Biochemist: What surface does this minibinder cover?

Structural biologist: A patch of acidic side chains, exposed loops and hydrophobic groups, including the C-terminus, on a SUKH-4 immunity protein from Micromonosporaceae. All structures and outcomes here come from computation, not from an assay.

Biochemist: The target sequence is: MLADETQTWQLLRDCDDPDHLEFPADYRQDRANARFNQLAGGLDAAFGGRCLIDRGQDASFHGRIDIPIVASATGRQLTVVISNFGDLAVLAVDNPGVWDDAETAELLHPVDANRIHRALDELGYTLIREDPLWEPYDGTVMYLREHAAKWWERYFDYL

The 64-residue starting binder, our first parent sequence, is: GRPREETHEEYEERRALKRRLLAILANPGPDAADRLERELDAVPPGSAMYLFVLIAMRKLDEQQ

Predicted complex (target, then binder):
């Protein structure tokens, strides 16, 4: 559902399997795609049918849904990104990495937030905090540690 | 962590790079290492794109 920062760190560490960098061991592509398509359809309908939906799964990234500026309550793009790992989801204002969690809380309208939180929760996604993802990767994959990766690359942008 | 900015164009460039790298790894040819070196030269050191090319070069070495 909605993870706090401590729960976010627990999830990031628990999902970090050095033998599975792109897909978890139990990955079921048909189930992951069906769930993402339900999420994308639900958000698109809730926000007026003009969302941009990126289904171009790539590495640890599953998909992305952009809620355009004309559809949000604040006139800012909202971005939902789904990982292949741990049911993990991120909700960002504008784009991931632009605002910290405190700034995001100020910029995100409660009506928009509630719509997105409900859609994610109904489909079994866990919405995590974004700030931990921009910390240097210090997990079990030595190559990522040695090349100054962030936790973001591990779960949402690993090749 | 700190906020960072990524324009839509930068996002698309990063995605396009990843597609090119994966295509090289899927069907490498005798010039695959040279192609990866050219990709590495075209991206800023210390960037996420630079990291992706380094990972692709390592994966290519493991295939050989």
């Amino acid at each position: 559902m909605l993870a706090d920062e401590t729960q976010t760190w627990q999830l990031l560490r628990d999902c970090d399997d050095p033998d599975h960098l792109e897909f978890p061991a139990d990955y079921r592509q048909d189930r992951a795609n069906a769930r993402f398509n339900q999420l994308a359809g639900g958000l698109d309908a809730a926000f007026g049918g003009r969302c941009l939906i990126d289904r171009g799964q790539d590495a640890s990234f599953h998909g992305r849904i952009d809620i355009p500026i004309v559809a949000s309550a604040t006139g800012r793009q909202l971005t939902v990104v789904i990982s292949n790992f741990g049911d993990l989801a991120v909700l960002a204002v504008d784009n991931p990495g632009v605002w910290d969690d405190a700034e995001t809380a100020e910029l995100l309208h409660p009506v928009d937030a509630n719509r997105i939180h409900r859609a994610l929760d109904e489909l079994g996604y866990t919405l995590i905090r974004e700030d931990p993802l921009w910390e240097p990767y210090d997990g079990t994959v030595m190559y990522l540690r040695e090349h100054a990766a962030k936790w973001w690359e591990r779960y949402f942008d690993y090749l | 962590g700190r906020p960072r900015e990524e324009t839509h164009e930068e996002y698309e460039e990063r995605r396009a790079l990843k597609r090119r790298l994966l295509a090289i790894l899927a069907n490498p040819g005798p010039d695959a290492a040279d192609r990866l070196e050219r990709e590495l030269d075209a991206v800023p050191p210390g960037s996420a794109m630079y990291l992706f090319v380094l990972i692709a070069m390592r994966k290519l070495d493991e295939q050989q």

What does P3W+Y11K do?

Structural biologist: It ranks lower. In the parent sequence, loop residue P3 rests on target G97, while Y11 in helix 1 hydrogen-bonds to target D54 and lies against R64. The variant cannot be placed reliably, so its contacts are unknown.

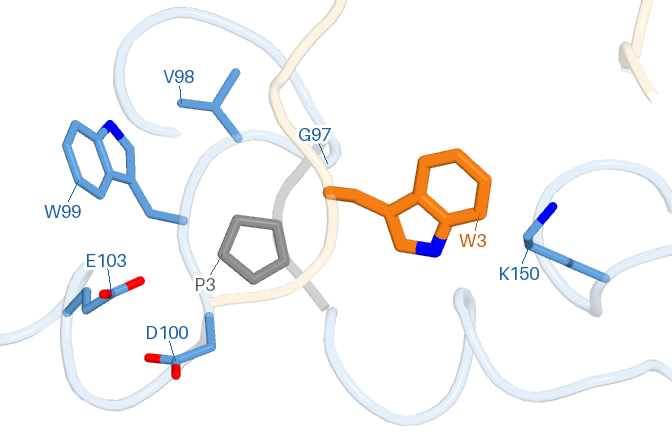
P3W laid onto the earlier pose near target G97, V98 and W99, with the old side chain gray, the new one orange and target residues blue. In every panel, a dashed line is a polar contact in that particular model; only those that persist from model to model count as bonds in the text.

Biochemist: And R2M+K59I?

Structural biologist: This pair underperforms in silico. Binder R2 only grazes the target, but K59 in helix 3 forms a salt bridge with target E22 and a hydrogen bond to the L159 backbone. Isoleucine's side chain can do neither, which may be the cost, though the variant's pose is uncertain.

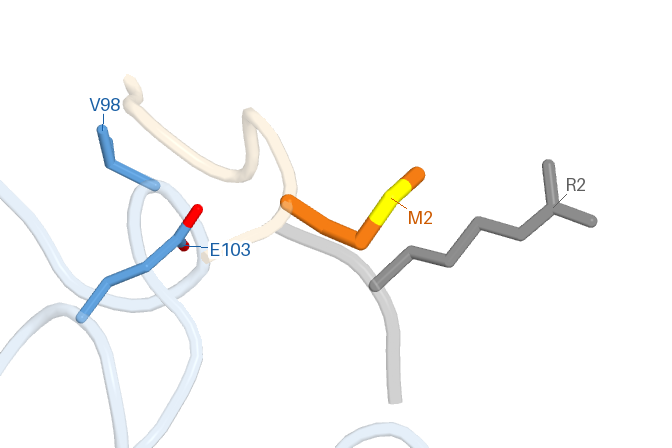
R2M laid onto the earlier pose, near target V98 and E103.

Biochemist: How does G1P+R15K fare?

Structural biologist: It is predicted to be harmless, with no gain, so the parent sequence stays. Binder position 1 makes little contact either way. In helix 1, lysine keeps arginine's salt bridge to target D54 but gives up G56, D58 and F61, suggesting that the D54 pairing is the useful part.

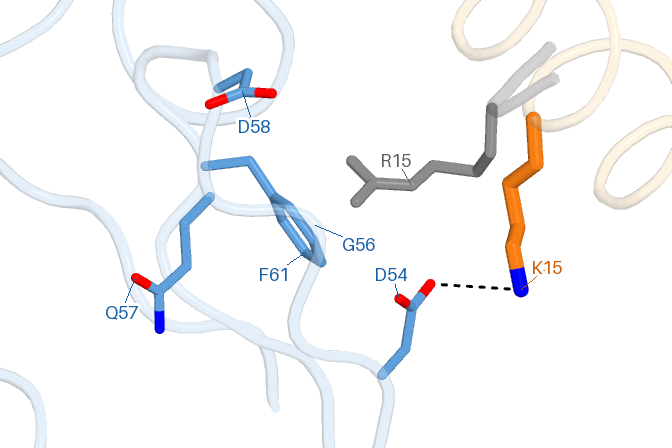
R15K beside target D54, G56, D58 and F61.

Biochemist: What about P3G+E5H?

Structural biologist: Predicted affinity increases greatly, and this becomes the parent sequence. In the binder's N-terminal loop, H5 settles against target V98, which glutamate only brushed. G3 itself touches little, but the backbones of binder G1 and R2 gain hydrogen bonds to target E103 and V98, respectively. Glycine's flexibility may let the loop lie along the target, although neither substitution is tested alone.

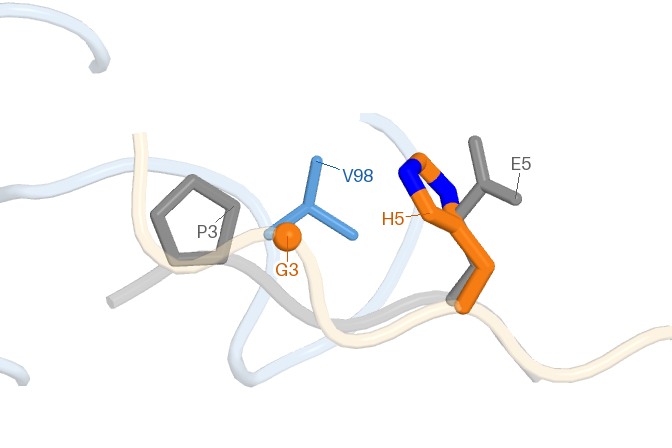
P3G+E5H near target V98, with the old binder laid onto the new pose.

Biochemist: What happens with E6I+L51R?

Structural biologist: It outperforms the parent sequence in silico, and both substitutions carry forward. The pose shifts. Binder E6 had a backbone hydrogen bond to target N95; I6 instead bonds to the target's G97 backbone and nestles against W134, a suitable partner for a nonpolar side chain. In helix 3, L51 lay against target A149 and E153. R51 keeps A149, reaches Y143 and H147, and forms a salt bridge with E153. Either site could supply the gain.

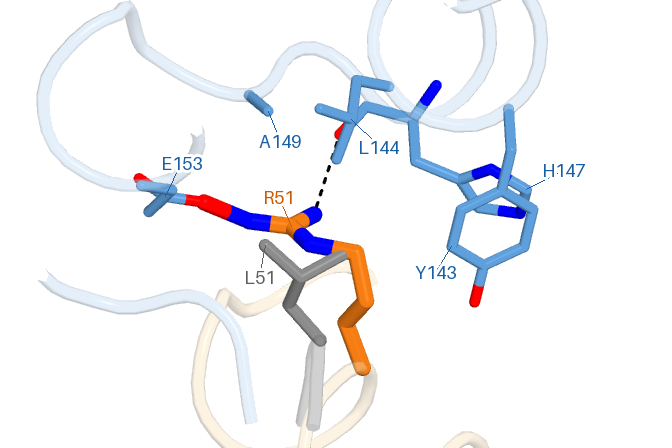
L51R among target Y143, H147, A149 and E153.

Biochemist: And the trial with L22I+L54F?

Structural biologist: Predicted affinity is essentially unchanged, so neither is kept. In helix 1, I22 retains target Q57 but loses D58 and L159. In helix 3, F54 leans on target Y143, which leucine scarcely reached. These changes may be minor or may cancel.

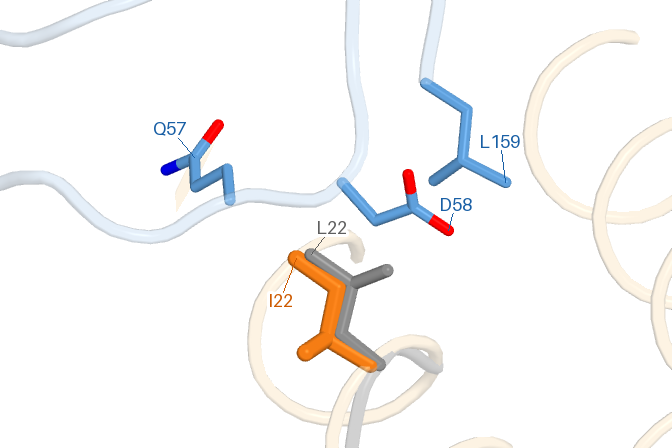
L22I near target Q57, D58 and L159.

Biochemist: How about I6V+I55E?

Structural biologist: It is predicted to impair binding. The shorter V6 loses target W134 and the backbone bond to G97. In helix 3, I55 sat against target Y158 and L159, whereas glutamate keeps only L159. Both the smaller side chain and a charge on a hydrophobic patch could hurt.

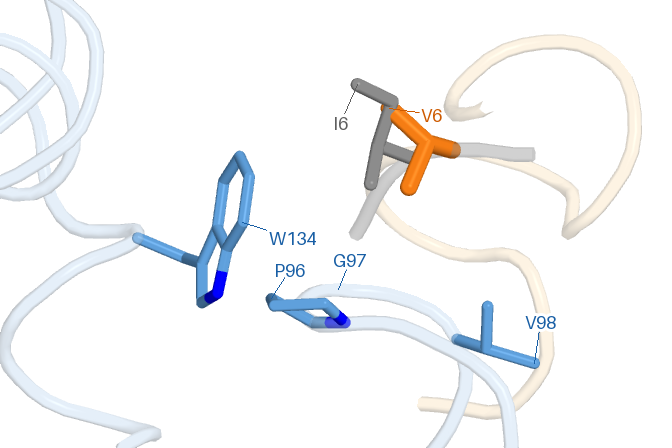
I6V beside target G97 and W134.

Biochemist: What does I6L+F52R give?

Structural biologist: It ranks far lower, with no dependable pose. Leucine changes the branching of a side chain that fitted against target G97 and W134. Arginine replaces a helix 3 ring that covered target D157 and L159. Without new contacts to compare, the cause stays open.

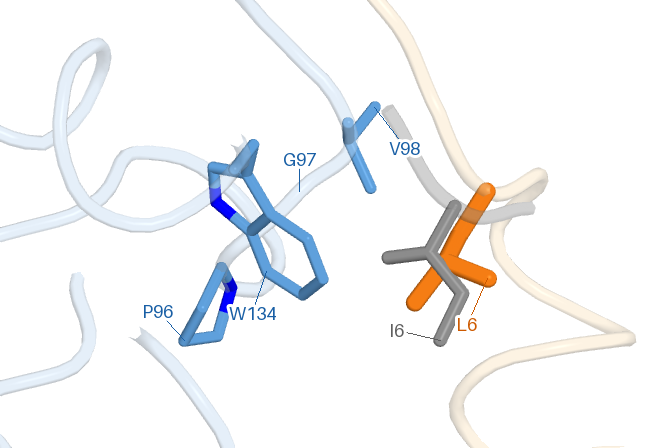
I6L with target P96, G97, V98 and W134.

Biochemist: And R2P+R51M?

Structural biologist: That is predicted to improve binding, and it becomes the parent sequence. R2 only skimmed target V98, whereas P2 rests on W99, and binder G1 and G3 gain backbone hydrogen bonds to target E103 and V98. M51 gives up arginine's polar bonds but fits among target Y143, L144, H147, A149 and E153. Proline may steady the loop, and methionine may suit this largely nonpolar site; their shares cannot be separated.

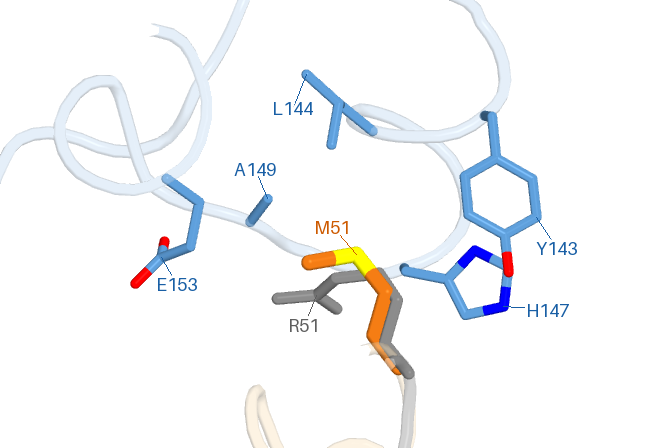
R51M among target Y143, L144, H147, A149 and E153.

Biochemist: What is the outcome for R15N+M51K?

Structural biologist: Predicted affinity decreases sharply. The short, neutral N15 loses the salt bridge to target D54, and K51 leaves methionine's site, just grazing target H147. Arginine was accommodated at binder position 51 earlier, so positive charge there is unlikely to be the whole explanation.

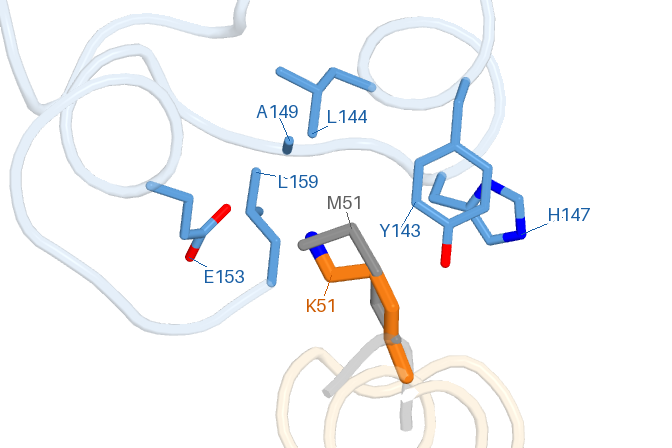
M51K near target Y143, H147 and E153.

Biochemist: How does H5L+L21D compare?

Structural biologist: It is predicted to be very harmful. In the parent sequence, H5 hydrogen-bonds to target D131 and the G97 backbone while touching W134. Leucine keeps only W134, and binder P2 and R4 lose contacts too. In helix 1, D21 hardly reaches target L159, where leucine made a hydrophobic contact. Both losses plausibly matter.

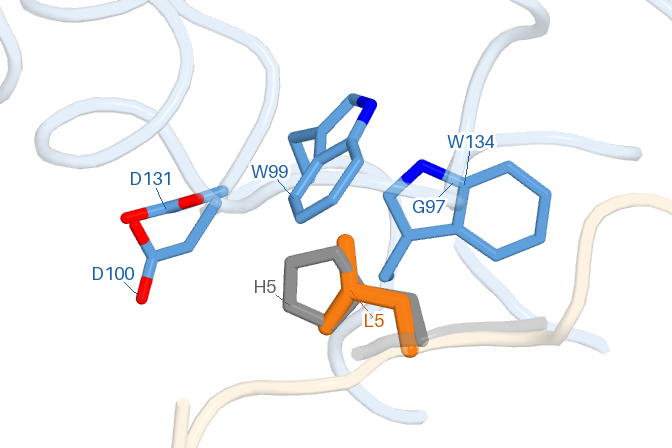
H5L near target G97, D131 and W134.

Biochemist: And H5R+I6M?

Structural biologist: This variant underperforms in silico. R5 gains salt bridges to target E130 and D131, and M6 preserves isoleucine's contacts. However, R5 lacks the backbone bond to target G97, and the binder's first three residues lose their holds on target E103, W99 and V98. New charge pairs apparently do not make up for a loosened loop.

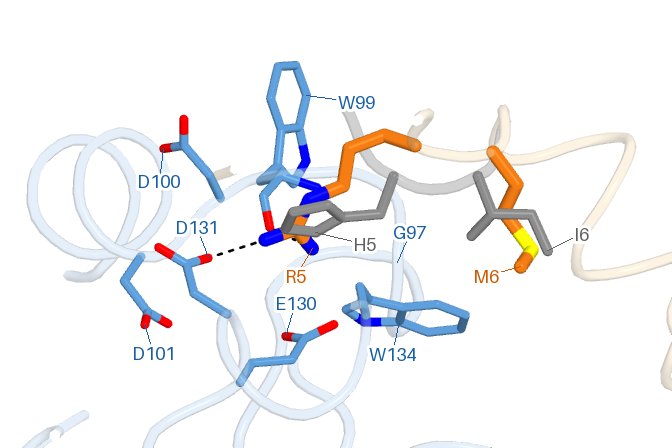
H5R+I6M with target G97, E130, D131 and W134.

Biochemist: What about H8T+L54Y?

Structural biologist: It ranks lower. In helix 1, the shorter T8 loses histidine's hydrogen bond to target N95, and binder E12 loses its bond to N95 as well. Y54 sits more closely against target H147 than leucine did, seemingly without compensating.

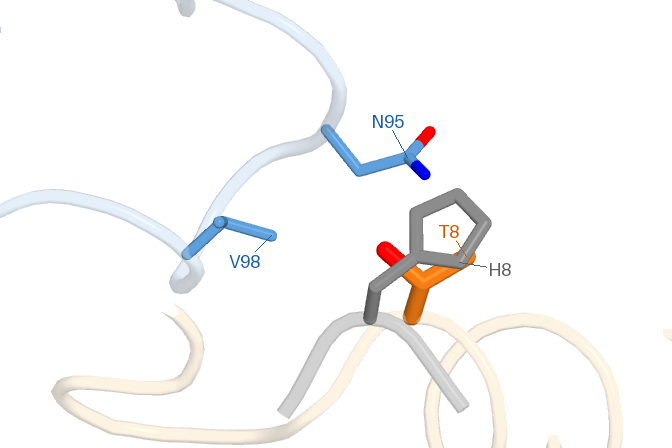
H8T beside target N95 and V98.

Biochemist: How does P2M+F52R do?

Structural biologist: The pair is predicted to be harmful. M2 loses target W99, and the backbone bonds from binder G1 and G3 disappear. R52 keeps target L159 and forms a salt bridge with D157, but loses the ring's contact with E153. Either site could be responsible.

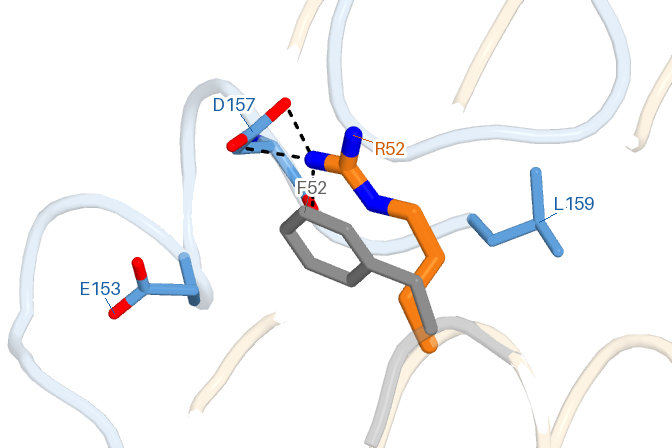
F52R near target E153, D157 and L159.

Biochemist: And P2Q+I55M?

Structural biologist: Predicted affinity decreases. M55 meets target Y143, Y158 and L159, just as isoleucine did. Q2 finds no lasting partner in place of target W99, and binder G1 loses target E103. That points toward the loss of proline, though this trial does not isolate it.

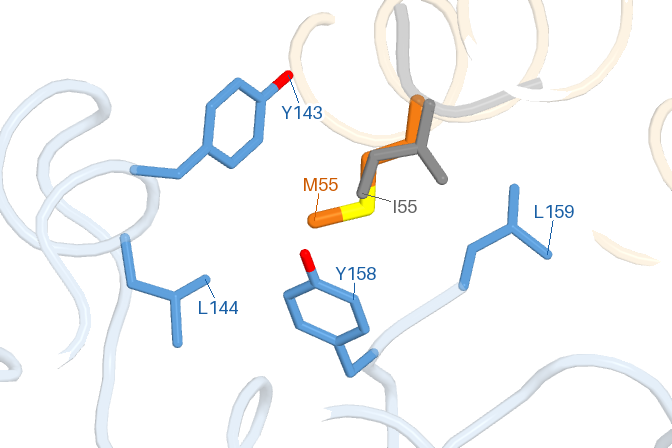
I55M among target Y143, Y158 and L159.

Biochemist: What does G1N+M51F do?

Structural biologist: It ranks about level with the parent sequence, which is retained. Binder N1 loses glycine's bond to target E103. F51 keeps target Y143, L144, H147 and A149 but not E153, suggesting that this site accepts another large hydrophobic side chain.

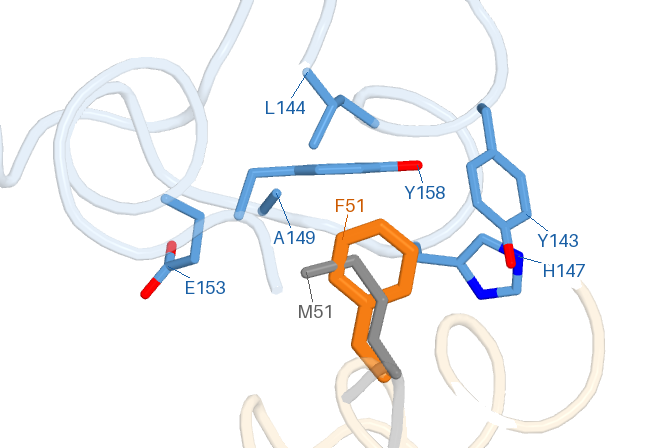
M51F among target Y143, L144, H147 and A149.

Biochemist: Which design is best overall?

Structural biologist: The one carrying R2P+P3G+E5H+E6I+L51M, which ranks far higher than the start and has a confidently predicted interface. Its sequence is: GPGRHITHEEYEERRALKRRLLAILANPGPDAADRLERELDAVPPGSAMYMFVLIAMRKLDEQQ

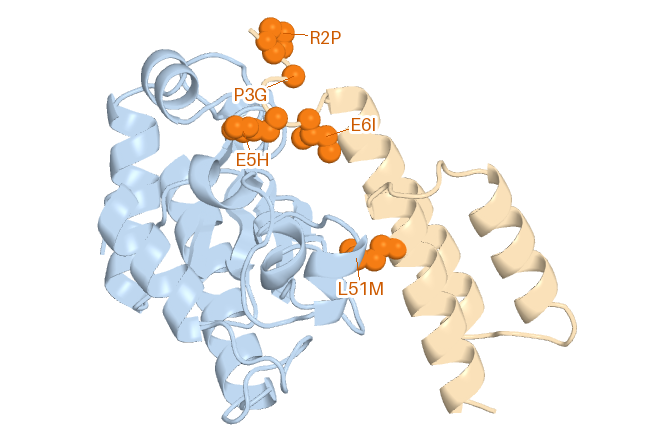
The final complex, with the target pale blue, the binder pale orange and side chains that differ from the start as orange spheres.

Biochemist: So what does this target want from a binder?

Structural biologist: The predictions favor an N-terminal loop whose backbone pairs with target G97 and V98. That loop has P2 against target W99, a flexible G3, R4 paired with target D100 and E103, H5 bonded to target D131, and I6 against target W134.

In helix 1, they favor hydrogen bonds from H8 and E12 to target N95, positive charges at positions 14, 15 and 18 facing target E153, D54 and D157, and leucine at 21 against target L159. In helix 3, they favor hydrophobic side chains at 51, 52 and 55, covering the target's surface around Y143 and L159, plus K59 paired with target E22.

Because substitutions come in pairs, individual preferences remain inferences. Still, the predictions argue against acidic residues at binder positions 21 and 55, lysine at 51, arginine at 52, removing the charge at 15 or 59, and changes that lift the N-terminal loop off the target.